# Side-chain swaps in a minibinder against YfcG

The target is the disulfide-bond oxidoreductase YfcG.

Target sequence: MYKVYGDYKSGNCYKVKLMLNLLGIPYEWIDIDILKGDTQTPAFLAKNPNGKVPVLELEDGTCLWESNAILNFLADGSEFLPTEPRLRTQVLQWQFFEQYSHEPYIAVARFIQFYLNMPEDRLEEYKTTHKGGYKALRVMERQLQATPYLVGEQFSIADIALYAYTHVAHEGGFDLAPYPAVQAWLQRVASHPKYVAMLD

Starting binder: SDLEYMAALVADEDRKLTPEEMKEVMRRMNRVLARAADDDDDEEAVDRAYRLGARAIRQYVAAHGSLESFFLFF

Modelled complex:
Amino acid sequence: MYKVYGDYKSGNCYKVKLMLNLLGIPYEWIDIDILKGDTQTPAFLAKNPNGKVPVLELEDGTCLWESNAILNFLADGSEFLPTEPRLRTQVLQWQFFEQYSHEPYIAVARFIQFYLNMPEDRLEEYKTTHKGGYKALRVMERQLQATPYLVGEQFSIADIALYAYTHVAHEGGFDLAPYPAVQAWLQRVASHPKYVAMLD
Amino acid sequence: SDLEYMAALVADEDRKLTPEEMKEVMRRMNRVLARAADDDDDEEAVDRAYRLGARAIRQYVAAHGSLESFFLFF
């Protein structure tokens, strides 16, 4: 049975949780509390030397880390990762977009607001994350006006990757009212028969 | 004005903001931000909106322990 070392409030951990549930793969969830330093113990660093969640432990003890890499591992051979090279490359484009252009803004704003309660010395950083986060939301809105999912007509790990932090972006102060295609897409992803909520 | 509403609401540090009041503060902050994006020149209003919004968040957390009850109302 797979083991997922995760923090319930982390959107990155939620990517893996949602993927496993959509695939119907059984797993054990092992609670990690980032704020208590659980990722910095010698035992955890032996699993992921970068000291971050999620970590997926396979049955043979192999530990995989980086949420977007874990998504590719789990989705290989499934309906959630297309095999045609152009489509597969577009999934990778959105995963790199999530990692570099979306999460550093939307997840960080959420951390500053929800976890740190808007300390004065992080306010300029918070404002900067809004600029980058709204830019990322506009990119997603334009794409989702043209297609029901980020990569065409097919629900894929690109959608899972971007859904994880987009659906809680309001916890970082982002107003989604200007982005009706993103809002419709959020409802579409949440309507999947095997969908599970982040705190489920 | 939106900034005047926000300022008045947080002026009393002991005021226990309700989830509804917190939602209204955030709505007004977002209106200031949207207006400034259209005009592209009101950096002072933007800065003040963020400062007042942050103050409201800290005041809400002081009264309620966390933002959790606000997000349930959202």

All structures and binding outcomes here are computed, and none is measured.

## Round 1: Ala37→Phe + Gly53→Asn

Would Ala37→Phe + Gly53→Asn be a step backward for this binder? No, it is a predicted step forward and becomes the running best. Position 37, in the binder's second helix, has no lasting target contact before or after. Asn53, in the third helix, grazes the target's Gln113, while binder Ile57 loses touch with target Asn117. These small shifts hardly explain the gain, and neither swap can be credited alone.

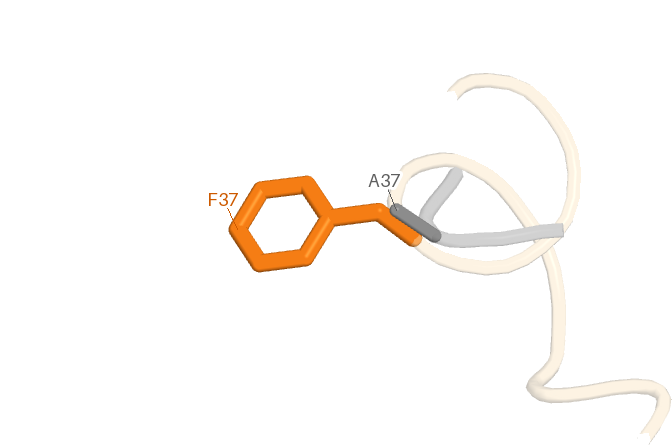
Ala37→Phe, old side chain gray and new orange, with no target residue (blue in these close-ups) near enough to draw. Dashes in these pictures mark polar contacts in a single prediction; some don't hold up in repeat predictions, and the text doesn't count them.

## Round 2: Tyr50→Gln + Glu68→Ile

What, does Tyr50→Gln + Glu68→Ile do to predicted binding? Decline, and a steep one. In the third helix, Tyr50 lies against the target's Tyr126, Lys127 and His130 and hydrogen-bonds to that histidine. Gln keeps the bond and adds one to the Lys127 backbone, but loses Tyr126. In the fourth helix, Ile68 only skims target Phe114, where Glu rested. Hydrogen bonds may be a poor substitute for a broad aromatic face, though either swap could be responsible.

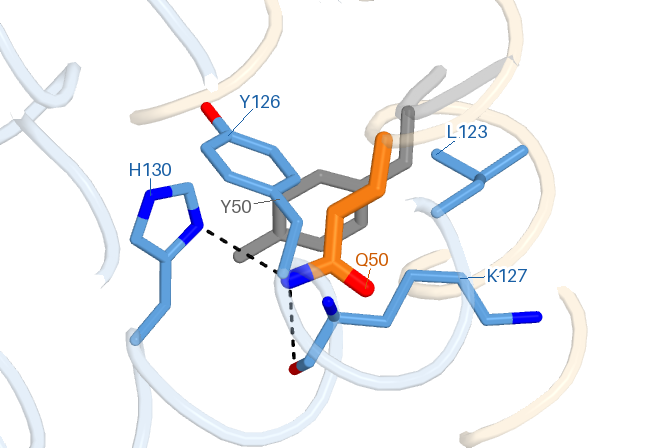
Tyr50→Gln with target Leu123, Tyr126, Lys127 and His130.

## Round 3: Arg51→Lys + Asn53→Gln

If Arg51→Lys + Asn53→Gln were made, would binding suffer? Yes, it is predicted to suffer badly. Lys51 leans on the target's Leu123 just as Arg does. Gln53, a carbon longer than Asn, still grazes target Gln113 and now brushes Tyr126 too. The contacts offer no clear reason for so large a drop.

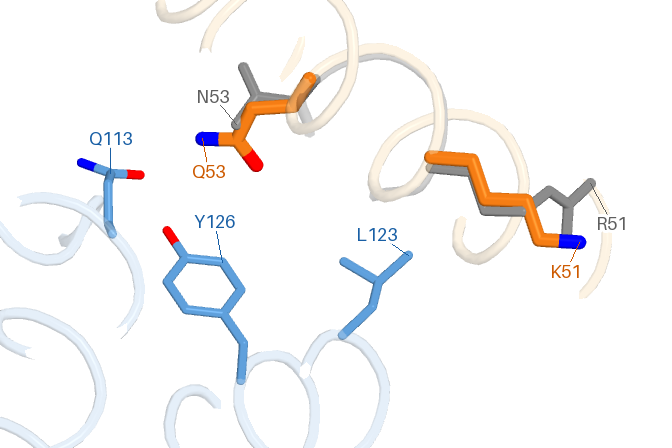
Arg51→Lys + Asn53→Gln with target Gln113, Leu123 and Tyr126.

## Round 4: Ala54→Val + Phe71→Leu

Is Ala54→Val + Phe71→Leu harmful or helpful to the complex? Very harmful in the prediction, which finds no reliable placement for the binder. In the running best, Ala54 sits against the target's Met118, and Phe71, in the fourth helix, against Phe114, His170 and Glu171. Branched Val might crowd its site and suits a helix less than Ala, while Leu gives up an aromatic ring. This round cannot separate the effects.

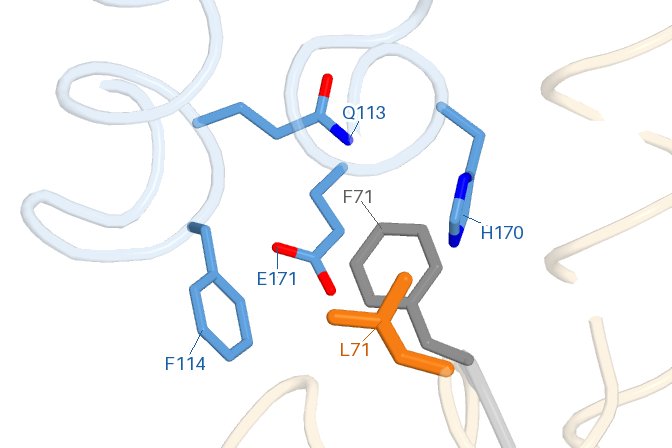
Phe71→Leu with target Gln113, Phe114, His170 and Glu171.

## Round 5: Ile57→Pro + Phe74→His

Does Ile57→Pro + Phe74→His improve binding? No, predicted binding is far worse, and the binder's position becomes uncertain. Ile57 normally nestles against the target's Gln113 and Met118, and the terminal Phe74 against His170. Proline lacks the backbone NH that a helix needs, so distortion of the third helix is plausible, although His74 may contribute.

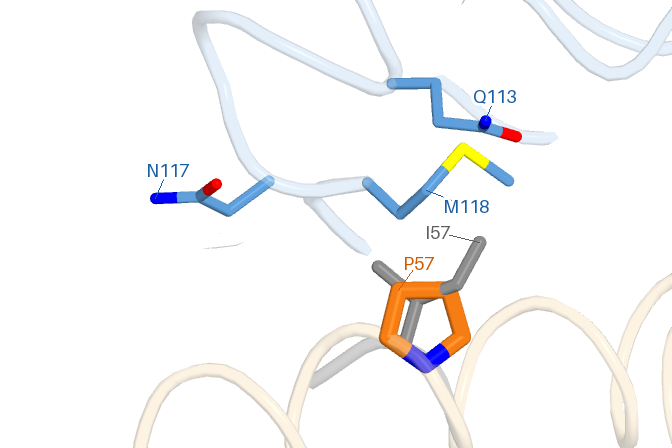
Ile57→Pro, laid onto the earlier design's pose, with target Gln113, Asn117 and Met118.

## Round 6: Arg51→Lys

Would Arg51→Lys alone be a step backward? No, the prediction is more like standing still, and the running best stays. Both long, positive side chains rest on the target's Leu123. This suggests that the drop in round 3 comes from Gln53, alone or together with Lys51.

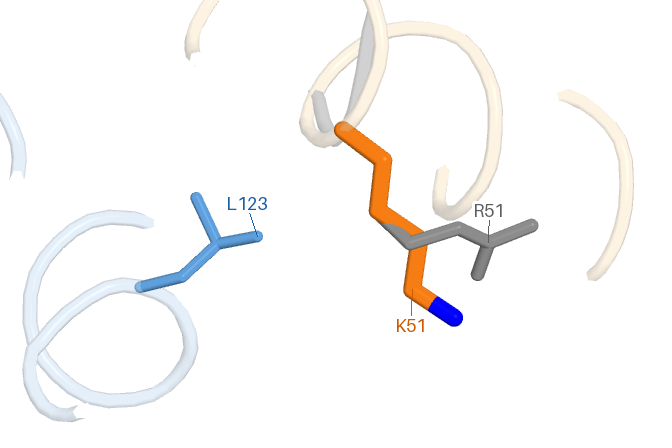
Arg51→Lys with target Leu123.

## Round 7: Met22→Ser

Which word sums up the predicted effect of Met22→Ser? Decline. Neither side chain at this second-helix position keeps contact with the target, yet binder Glu68 slips off target Phe114. The effect is presumably indirect: replacing a long hydrophobic side chain with a small polar one may loosen the binder's own fold.

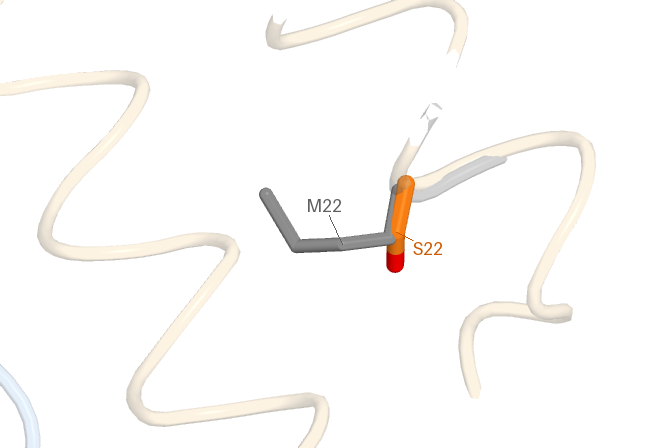
Met22→Ser, with no target residue near enough to draw.

## Round 8: Phe71→Trp + Phe74→Glu

If Phe71→Trp + Phe74→Glu were made, would binding suffer? No, it is expected to hold steady, and neither swap is kept. Trp71 covers the same target residues as Phe: Phe114, His170 and Glu171. Glu74 lets go of His170. Position 71 seems to have room for a larger ring, and the terminal contact looks dispensable, unless the effects cancel.

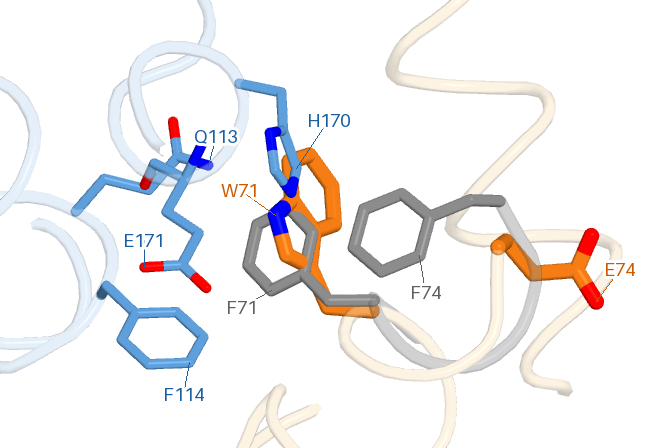
Phe71→Trp + Phe74→Glu with target Gln113, Phe114, His170 and Glu171.

## Round 9: Arg51→Ser + Leu67→Phe

Is Arg51→Ser + Leu67→Phe harmful or helpful? Harmful, by prediction. Short Ser51 scarcely reaches the target's Leu123. In the fourth helix, Leu67 meets target Gln113 and Phe114; Phe67 keeps the first, loses the second and hydrogen-bonds through its backbone to Asn117. Reduced hydrophobic contact at either site could explain the decline.

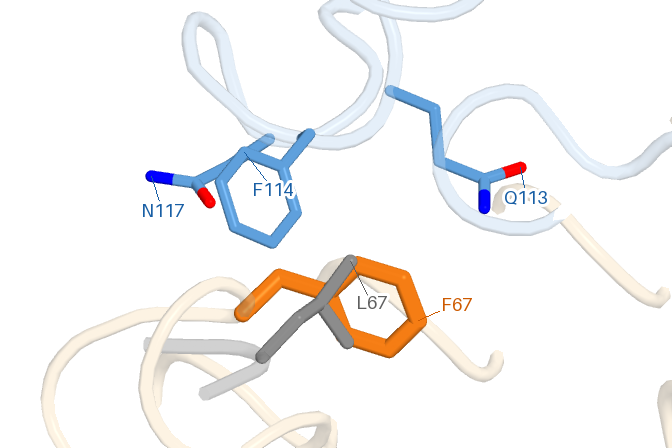
Leu67→Phe with target Gln113, Phe114 and Asn117.

## Round 10: Asn30→Pro

Does Asn30→Pro improve binding? No, it makes predicted binding much worse. Asn30 lies against the target's Asp175. Pro keeps that contact and adds Gly173, while binder Ala34 reaches target Tyr134. Despite the added contact, a proline within the second helix probably bends or destabilizes it.

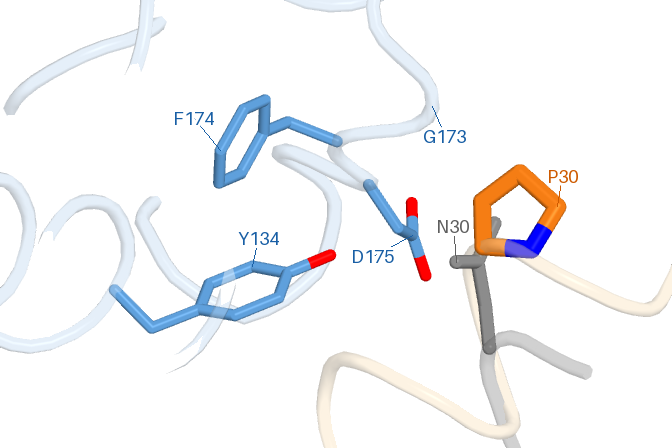
Asn30→Pro, the old binder laid onto the new pose, with target Tyr134, Gly173, Phe174 and Asp175.

## Round 11: Arg58→Gln

Would Arg58→Gln be a step backward? Yes, computed binding worsens. Both residues hydrogen-bond from the third helix to the backbone of the target's Met118, so that bond does not explain the difference. The lost positive charge may: target Glu120 is nearby and forms a salt bridge with Arg58 in the starting design, though not steadily in the running best.

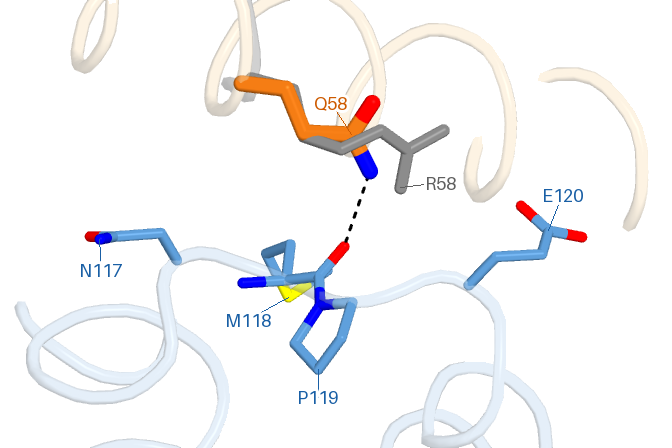
Arg58→Gln with target Asn117, Met118, Pro119 and Glu120.

## Round 12: Glu43→Asp

What change in binding is predicted for Glu43→Asp? None. This third-helix position makes no sustained target contact with either residue, and the shorter side chain keeps the negative charge. The running best retains Glu.

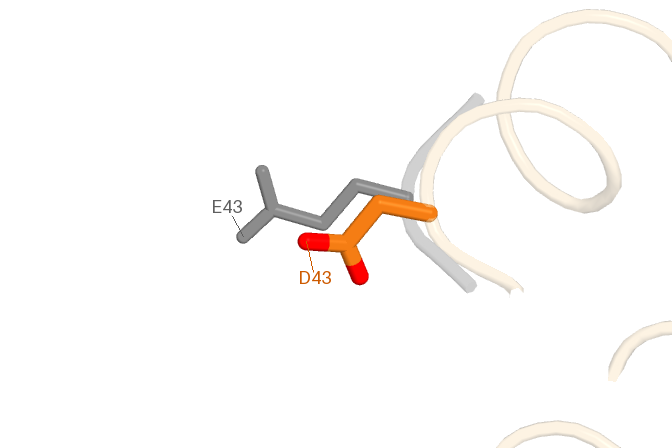
Glu43→Asp, with no target residue near enough to draw.

## Round 13: Glu68→Phe + Phe74→Thr

If Glu68→Phe + Phe74→Thr were made, would binding suffer? No, it stays about level in the prediction, and the pair is set aside. Phe68 only brushes the target's Phe114, so the rings make less contact than one might expect. Thr74 leaves target His170, again suggesting that the terminal contact is optional.

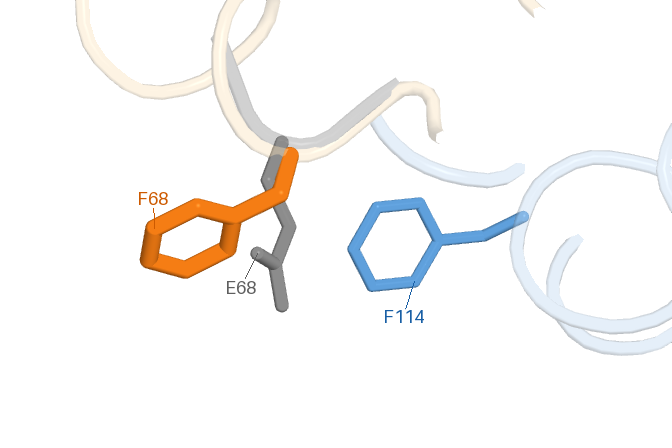
Glu68→Phe with target Phe114.

## Round 14: Ile57→Val + Glu68→Asp

Is Ile57→Val + Glu68→Asp harmful or helpful? It is predicted to be harmful. Val57 keeps the target's Gln113 and Met118 and adds Asn117, while Asp68 makes only glancing contact with Phe114. Binder Asn30 also gains hydrogen bonds to target Tyr134 and the Gly173 backbone. Both new residues are shorter and less helix-friendly than the old, which may outweigh those additions.

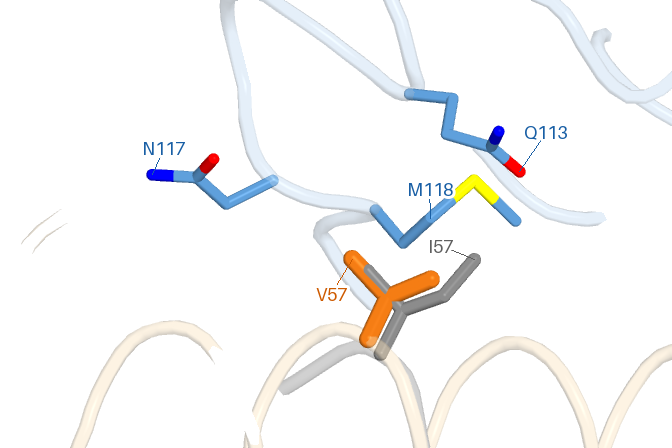
Ile57→Val with target Gln113, Asn117 and Met118.

## Round 15: Arg51→Met

Does Arg51→Met improve binding? No, it is modelled as roughly neutral and is not adopted. Met touches the target's Leu123 only lightly, while binder Arg58 settles against Met118 and binder Asp47 moves away from the like-charged Glu124. Position 51 apparently needs no positive charge.

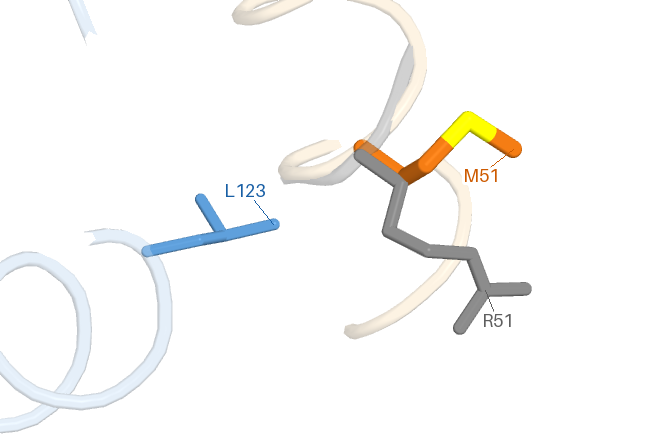
Arg51→Met with target Leu123.

## Round 16: Leu67→Gln + Phe71→Leu

Would Leu67→Gln + Phe71→Leu be a step backward? No, predicted binding hardly moves, and the running best stands. Gln67 gives up the target's Phe114 but hydrogen-bonds to Gln113 and Asn117, amides that suit its own. Leu71 keeps Phe114, His170 and Glu171 and bonds through its backbone to His170. Its tolerance here points toward Val54 as the trouble in round 4, although Gln67 could be compensating.

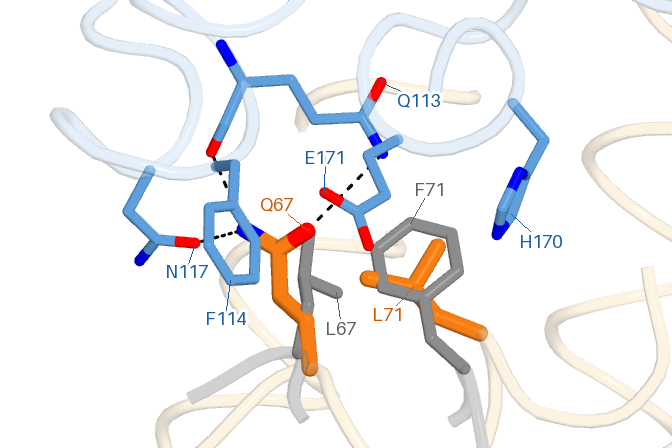
Leu67→Gln + Phe71→Leu with target Gln113, Phe114, Asn117, His170 and Glu171.

## Round 17: Ala54→Glu

What verdict describes the predicted result of Ala54→Glu? Decline, by a wide margin. Glu still meets the target's Met118 and hydrogen-bonds to the Glu120 backbone, but puts its negative charge beside that glutamate's. Binder Arg58 also loses its bond to Met118. Repulsion probably adds to crowding, and the result with Val54 likewise fits a site that wants a small residue.

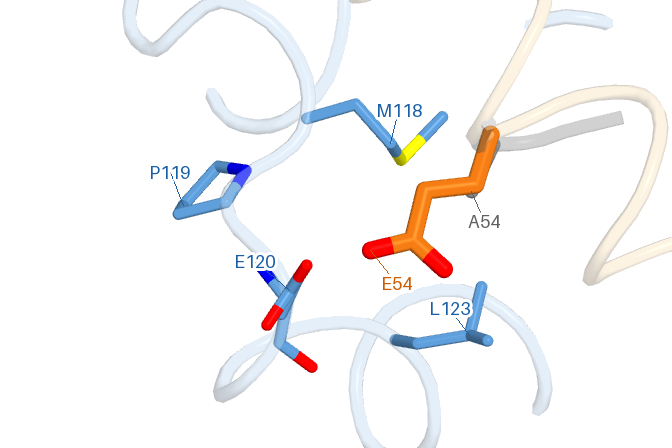
Ala54→Glu with target Met118, Pro119, Glu120 and Leu123.

## Round 18: Phe74→Ile

If Phe74→Ile were made, would binding suffer? No, predicted binding improves, and this becomes the running best. Ile only grazes the target's His170, where Phe rested, and binder Glu68 leaves target Phe114. The contacts do not explain the gain. Nor does merely removing the ring seem enough, since the pairs containing Glu74 or Thr74 bring no benefit.

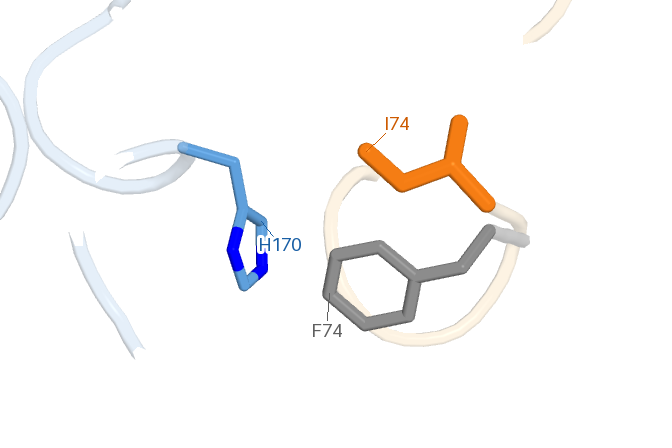
Phe74→Ile with target His170.

## What YfcG wants from a binder

The best design overall carries Ala37→Phe + Gly53→Asn + Phe74→Ile. Its predicted binding is far better than the starting design's, and its interface is modelled with confidence.

Final binder: SDLEYMAALVADEDRKLTPEEMKEVMRRMNRVLARAFDDDDDEEAVDRAYRLNARAIRQYVAAHGSLESFFLFI

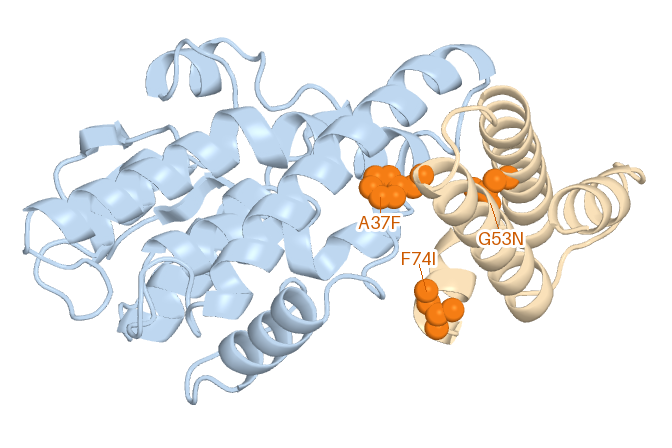
The final complex, target pale blue and binder pale orange, with side chains that differ from the start as orange spheres.

The binder's third helix carries most of the interface. There the predictions favor aromatic Tyr50 against the target's Tyr126, Lys127 and His130, small Ala54 against Met118, hydrophobic Ile57 against Gln113 and Met118, and positive Arg58 at the Met118 backbone. The evidence for Tyr50 and Ile57 comes only from paired swaps. Position 51 accepts long side chains, charged or not, beside target Leu123. Binder Asp47 forms a salt bridge with target Lys127 and binder Val61 meets target Asn117, but neither is varied.

In the fourth helix, the predictions accept Phe, Trp or Leu at 71, a sizeable hydrophobic group against the target's Phe114, His170 and Glu171. Position 67 can be Leu or, alongside Leu71, a hydrogen-bonding Gln. Away from the main contacts, they favor keeping binder Met22, Phe37 together with Asn53, and Ile74.

They disfavor proline within the helices, bulk or negative charge at 54, loss of the charge at 58, and probably lengthening Asn53 to Gln. Added contacts are no guarantee, since several variants gain hydrogen bonds and still lose predicted affinity.